A minibinder for a bacterial PadR-type protein

The surface this binder covers spans helices, strands and a loop, mixing aromatic side chains with charged ones. It belongs to a bacterial transcription regulator, a PadR N-terminal domain-containing protein, which the 70-residue binder meets with its first and fourth helices. All structures and binding outcomes here are computed, not measured.

Target: MIPSGENWKTQIRKGYIELCVLLLIRAHTRIYGFDLIEKLSVSELAVKEGTLYPLLSRMTTDGLLSANWEMEAVKGHPRKFYSLTRAGNRALDEMVGEFERMVRTFERLAQAEKGTK

Starting binder: SEAADKKVVEQVKNMLKYMYNSPEANAIIAEVEKLDAAGDYKGAIALFKKKLPGKFHEADDFVEEYLAQQ

Predicted structure:
Amino acid sequence: MIPSGENWKTQIRKGYIELCVLLLIRAHTRIYGFDLIEKLSVSELAVKEGTLYPLLSRMTTDGLLSANWEMEAVKGHPRKFYSLTRAGNRALDEMVGEFERMVRTFERLAQAEKGTK
Amino acid sequence: SEAADKKVVEQVKNMLKYMYNSPEANAIIAEVEKLDAAGDYKGAIALFKKKLPGKFHEADDFVEEYLAQQ
């Protein structure tokens, strides 16, 4: 299959979004789902609620995330927060390592192309 | 239980009011308050099941998880 520009971007973003979501959750130790939407938006990786919440649910079902409800005393309403499990931390470390290897390969190939001019 | 149903209705109304705070969320609150005043908490929960999906994802999750535990 020869990807179009839009199809290629869609495929790359799927895995990248998962990696970035896990990185953000670990960086904050635990985070509310509503705040995660906001932080992704300011990181130039805007993700709709309709995409993010099913992803969080899947990662929770898969054992990568722990999800809990907390009553917000100030506002008096429940909020759902997420943190990485041990399995989630291990999976993230593996994903980061693989991503870093892919970046190194890209850089080598891109540099070799420029050096043949 | 009815006590648990009543508490869930109050919690979801608070989510809609303080977390979302939109004209659409407030309209749902107004509709639910009529059922709440009549003591019809199961009717209020049914209304949440109808109105929350697709727009109020976290509130919808809260209701769905409550119902899964019943």

Each step mutates the best design so far. Mutations are always in the binder, and the residues they contact are the target's.

Step 1. Gln11 in helix 1 rests on the target's Pro78, while Glu65 in helix 4 hydrogen-bonds to Trp69 and forms a salt bridge with Lys80. Would Gln11Asn/Glu65Arg hurt binding?

Result: Yes, it is predicted to hurt badly, leaving no reliable binding arrangement. Arginine may repel Lys80, but the two mutations cannot be separated.

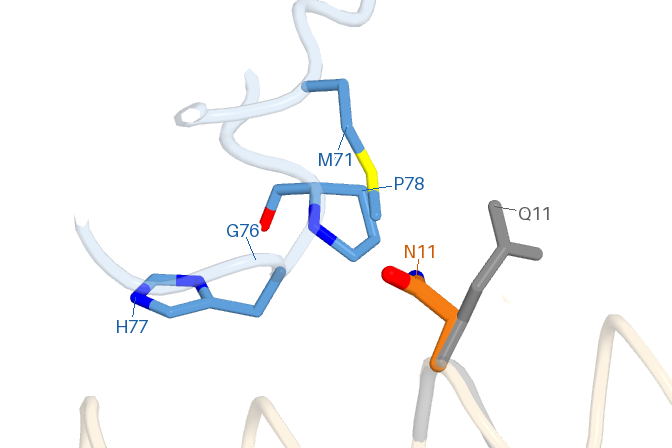
Gln11Asn overlaid on the earlier pose, with the old side chain gray, the new orange, and target Met71, His77 and Pro78 blue. These views use one predicted model apiece and draw its polar contacts as dashes; some don't hold up in repeat predictions, and the text doesn't count them.

Step 2. Asn14 in helix 1 touches target Gly76 and His77, hydrogen-bonding to the Gly76 backbone. Is Asn14Lys bad news for binding?

Result: No, good news: predicted binding rises, and the mutation is kept. Lys14 touches only His77, so the contacts do not explain the gain.

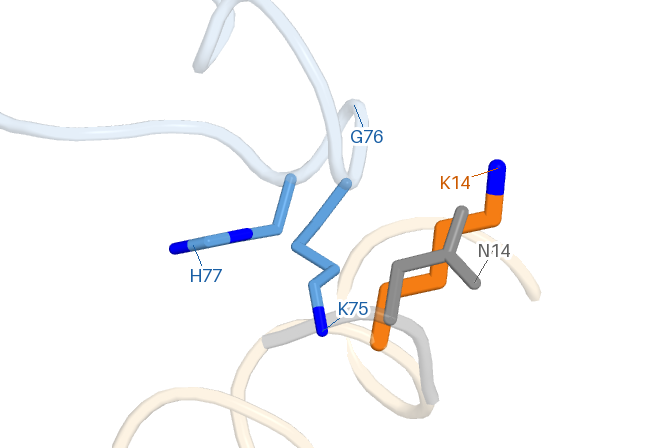
Asn14Lys beside target Lys75, Gly76 and His77.

Step 3. Lys7 in helix 1 has no lasting target contact, while His57 in helix 4 lies against Glu49 and Tyr53. Should Lys7Val/His57Leu be prioritized?

Result: No, predicted binding falls. Val7 stays clear of the target and Leu57 keeps both partners, but binder Lys14 loses target His77 and binder Tyr18 loses Lys75. A ring may suit position 57 better, though this is not tested alone.

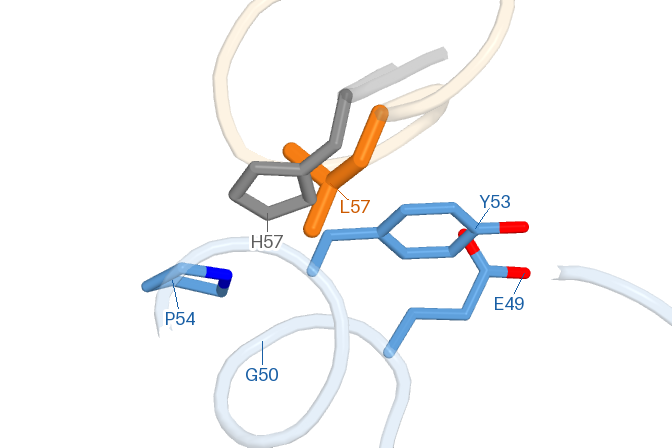
His57Leu beside target Glu49, Gly50 and Tyr53.

Step 4. In helix 1, Tyr18 touches target Lys75 and His77, Met19 touches Phe34 and His77, and Tyr20 touches Phe34. In helix 4, Glu58 contacts Trp69 and hydrogen-bonds to Tyr53 and the Lys80 backbone. Would Tyr18Pro/Met19Ile/Tyr20Asp/Glu58Asp weaken binding?

Result: Yes, the predicted loss is large. Pro18 only grazes His77, Ile19 and Asp20 lose steady contact, and Asp58 no longer reaches Tyr53. Removing two aromatic rings plausibly contributes.

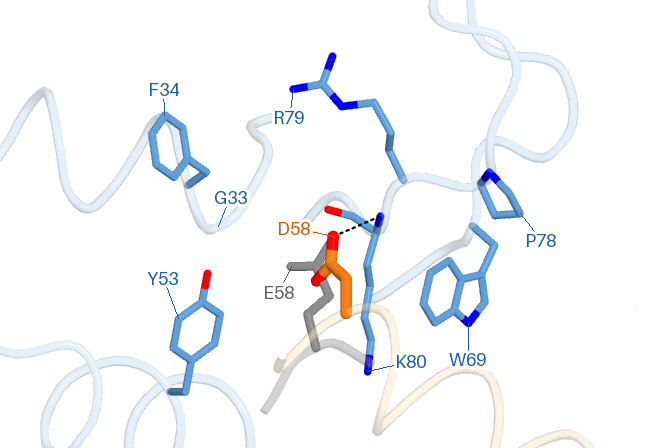
Glu58Asp among target Tyr53, Trp69 and Lys80.

Step 5. Gln11 sits against target Pro78. Is Gln11Glu bad news?

Result: No, it is neutral news: predicted binding is about the same, and the mutation is not kept. Similar in size to glutamine, Glu11 retains Pro78 and adds Met71 without evident benefit.

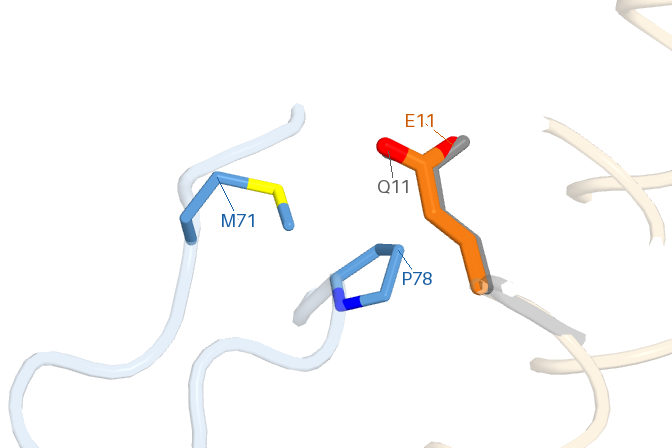
Gln11Glu beside target Met71 and Pro78.

Step 6. Tyr18 and Tyr20 cover target Lys75, His77 and Phe34. In helix 4, Phe62 rests on Trp69 and Pro78, and Glu65 engages Trp69 and Lys80. Should Tyr18Gly/Tyr20Phe/Phe62Val/Glu65Gly be a priority?

Result: No, predicted binding falls sharply, and the binder cannot be placed with confidence. Smaller side chains probably give up packing, and two glycines may loosen the helices.

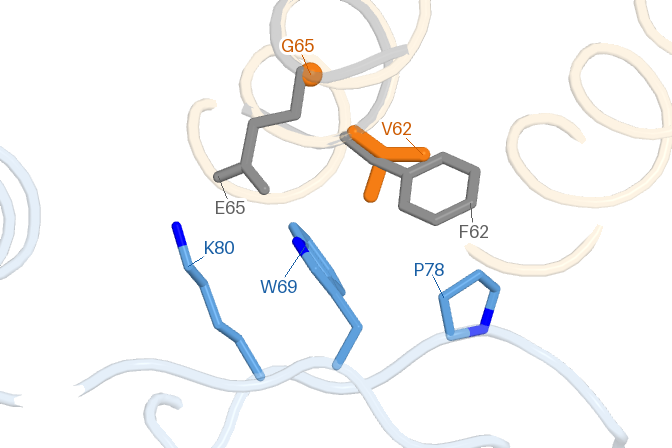
Phe62Val/Glu65Gly overlaid on the earlier pose, near target Trp69, Pro78 and Lys80.

Step 7. Met19 contacts target Phe34 and His77, and His57 contacts Glu49 and Tyr53. Would Met19Tyr/His57Pro hurt how the binder sticks?

Result: Yes, it is expected to hurt greatly, and no trustworthy complex emerges. Proline lacks the backbone hydrogen used in helical bonding and may distort helix 4, though the bulkier Tyr19 could also contribute.

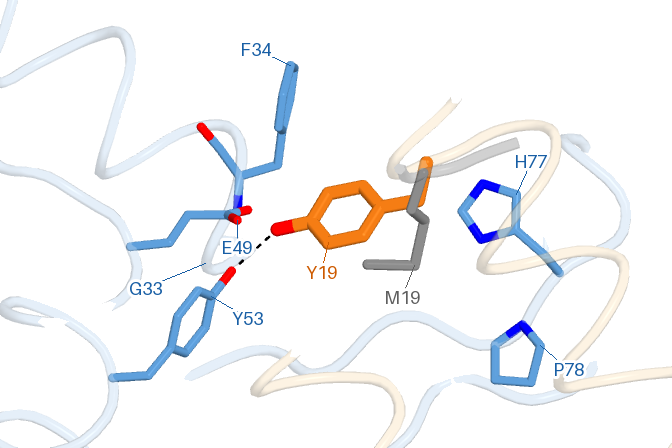
Met19Tyr near target Phe34, His77 and Pro78.

Step 8. His57 lies against target Glu49 and Tyr53. One turn along, Asp61 touches Trp69 and pairs with Lys80. Is His57Tyr/Asp61Glu bad news for binding?

Result: No, modelled binding rises, and both mutations carry forward. Tyr57 adds Gly50 to the old contacts, while Glu61 keeps the salt bridge but leaves Trp69. The larger ring may cover the target helix better, although neither mutation can be credited alone.

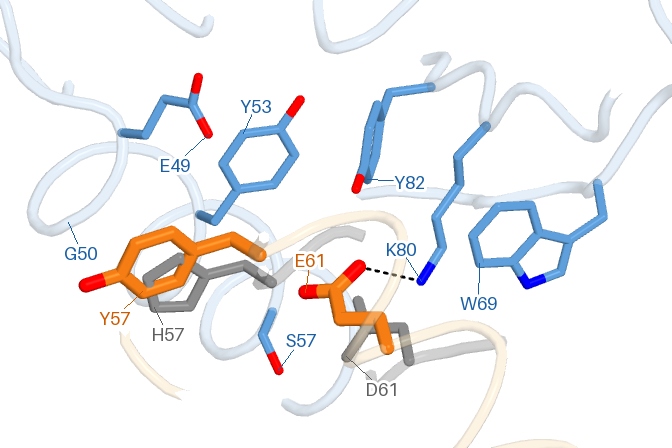
His57Tyr/Asp61Glu with target Glu49, Gly50, Tyr53, Trp69 and Lys80.

Step 9. Gln11 touches target Pro78, Tyr18 touches Lys75 and His77, Tyr57 covers Glu49, Gly50 and Tyr53, and Phe62 spans Trp69 and Pro78. Should Gln11Glu/Tyr18His/Tyr57Lys/Phe62Met be prioritized?

Result: No, predicted binding drops steeply, with no dependable fit. Gln11Glu alone is neutral in step 5, so replacing three large aromatic residues is the likelier cause.

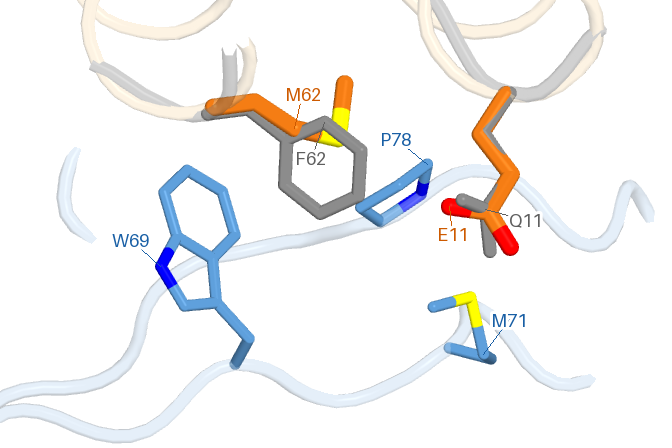
Gln11Glu/Phe62Met overlaid on the earlier pose, near target Trp69, Met71 and Pro78.

Step 10. Glu58 and Glu65 both contact target Trp69 and Lys80, and Glu58 also hydrogen-bonds to Tyr53. Would Glu58Lys/Glu65Leu hurt binding?

Result: Yes, it is predicted to hurt severely, and the binder's position becomes uncertain. Removing two acids and adding a positive charge near Lys80 may turn attraction into repulsion.

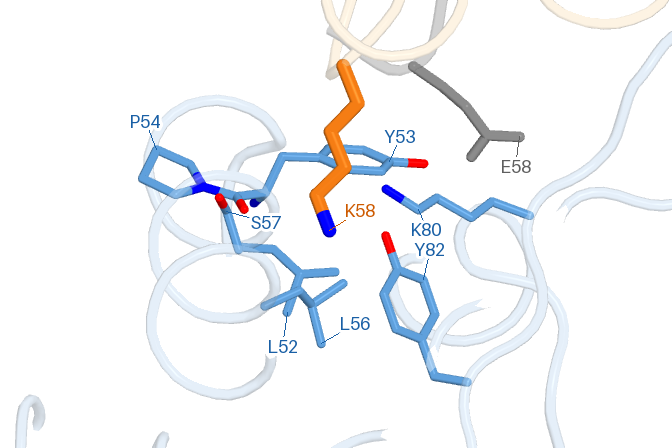
Glu58Lys overlaid on the earlier pose, near target Tyr53, Lys80 and Tyr82.

Step 11. Tyr57 covers target Glu49, Gly50 and Tyr53. Is Tyr57Pro bad news?

Result: Yes, predicted binding suffers greatly, and no convincing interface remains. Here proline alone is responsible, probably by removing the ring and constraining the helical backbone.

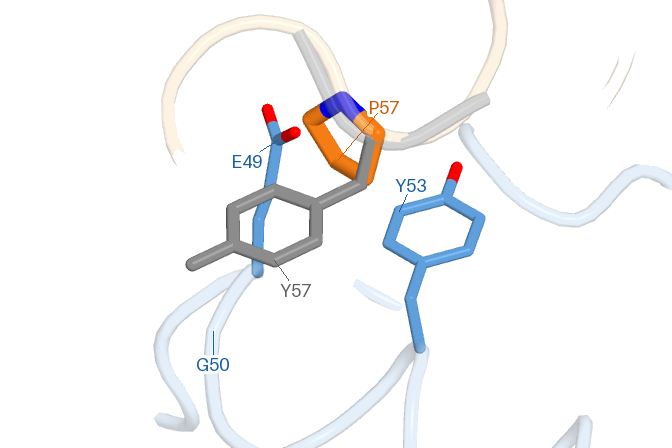
Tyr57Pro overlaid on the earlier pose, near target Glu49, Gly50 and Tyr53.

Step 12. Gln11 rests on target Pro78, and Glu61 forms a salt bridge with Lys80. Does Gln11Ile/Glu61Arg deserve priority?

Result: No, computed binding is far weaker, with no reliable placement. A positive charge facing Lys80 is again a plausible cause, though Ile11 may share the blame.

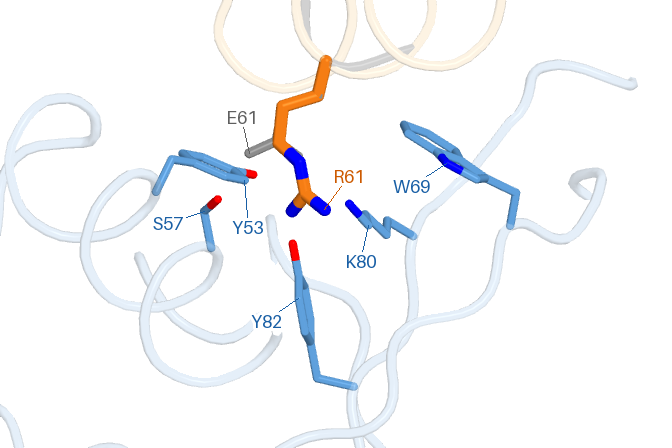
Glu61Arg overlaid on the earlier pose, near target Tyr53, Trp69 and Lys80.

Step 13. Phe62 lies on target Trp69 and Pro78, while Glu65 hydrogen-bonds to Trp69 and pairs with Lys80. Would Phe62Tyr/Glu65Leu hurt binding?

Result: No, little real effect is predicted, and the pair is not kept. Tyr62 preserves the ring's contacts, and Leu65 touches Trp69 without either polar interaction. That salt bridge therefore looks dispensable, which points toward Glu58Lys as the main problem in step 10.

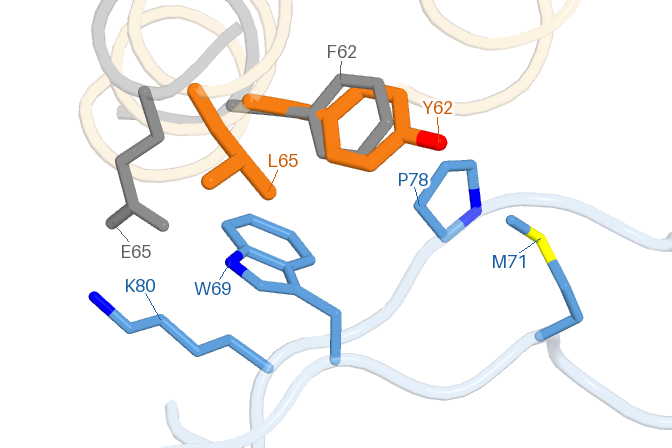
Phe62Tyr/Glu65Leu with target Trp69, Pro78 and Lys80.

Step 14. Ala3 in helix 1 makes no steady contact, and Met19 touches target Phe34 and His77. Glu58 engages Tyr53, Trp69 and Lys80, and Glu61 pairs with Lys80. Is Ala3Glu/Met19Pro/Glu58Phe/Glu61Asp bad news for binding?

Result: No, good news: predicted binding rises, and all four are kept. Glu3 stays off the interface, and Pro19 retains both partners. Phe58 nestles among target Gly33, Phe34, Glu49, Tyr53 and Tyr82. Asp61 keeps the salt bridge, touches Trp69 and takes over the hydrogen bond to Tyr53. Target Glu49 gains hydrogen bonds from binder Tyr20 and the backbone at positions 57 and 58, while binder Glu65 loses its packing against Trp69. The new ring may fill an aromatic pocket while Asp61 assumes the old glutamate's polar role, but no single mutation is isolated.

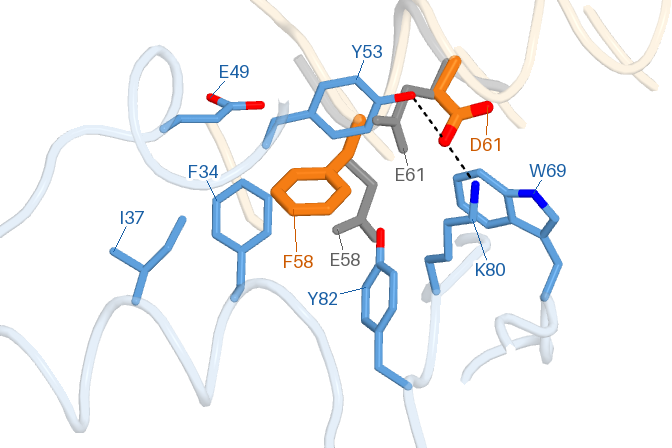
Glu58Phe/Glu61Asp among target Phe34, Glu49, Tyr53, Trp69, Lys80 and Tyr82.

Step 15. Gln11 touches target Pro78. Tyr57 covers Glu49, Gly50 and Tyr53, and its backbone hydrogen-bonds to Glu49. Should Gln11Met/Tyr57Pro be prioritized?

Result: No, predicted binding falls a long way. Met11 adds target Met71 and Phe58 reaches Leu56, but Phe62 loses Met71, and Pro57 loses both Gly50 and the backbone bond. Proline cannot donate that bond and, given step 11, is the likely cause.

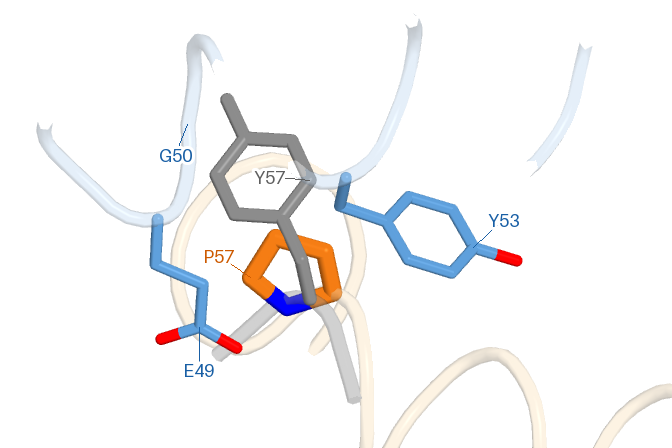
Tyr57Pro beside target Glu49, Gly50 and Tyr53.

Step 16. Tyr20 lies against target Phe34 and Glu49, hydrogen-bonding to the latter. Would Tyr20Ile hurt binding?

Result: Yes, a large loss is predicted, and the complex cannot be modelled confidently. Isoleucine has neither the ring nor the hydroxyl, and either could matter.

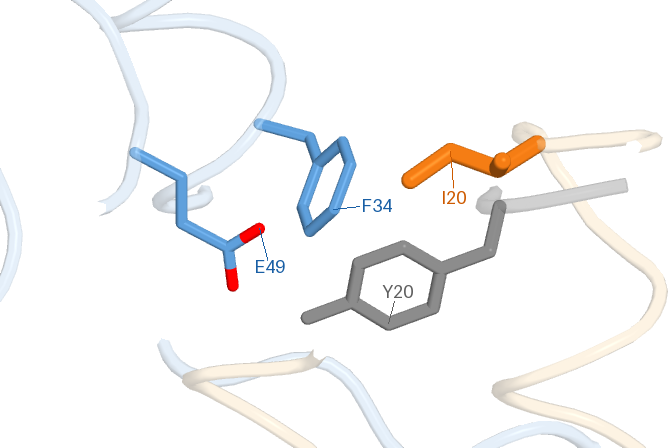
Tyr20Ile overlaid on the earlier pose, near target Phe34 and Glu49.

The best design overall comes from step 14. It differs from the start by Ala3Glu/Asn14Lys/Met19Pro/His57Tyr/Glu58Phe, with position 61 back at aspartate. It is predicted to bind far better than the starting binder, through a confidently modelled interface.

Final binder: SEEADKKVVEQVKKMLKYPYNSPEANAIIAEVEKLDAAGDYKGAIALFKKKLPGKFYFADDFVEEYLAQQ

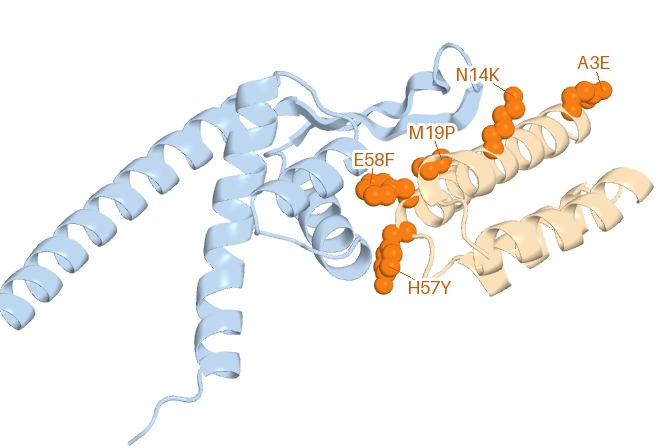
The final complex, with the target pale blue, the binder pale orange, and side chains that differ from the start as orange spheres.

The predictions favor aromatic side chains at binder positions 20, 57 and 58, gathered around the target's Phe34, Glu49 and Tyr53, with hydrogen-bond donors facing Glu49. They also favor an acid at 61 opposite Lys80 and lysine over asparagine at 14. Large rings at 18, against Lys75 and His77, and at 62, against Trp69 and Pro78, look worth keeping, though that evidence comes from combined mutations. Position 11 tolerates glutamate, and 65 tolerates leucine alongside Tyr62.

They disfavor isoleucine at 20, proline at 57, and removing several aromatic residues at once. Positive charges at 58, 61 or 65, near target Lys80, also look harmful, though none is tested alone. Proline needs judging by position, since the best design accommodates it at 19.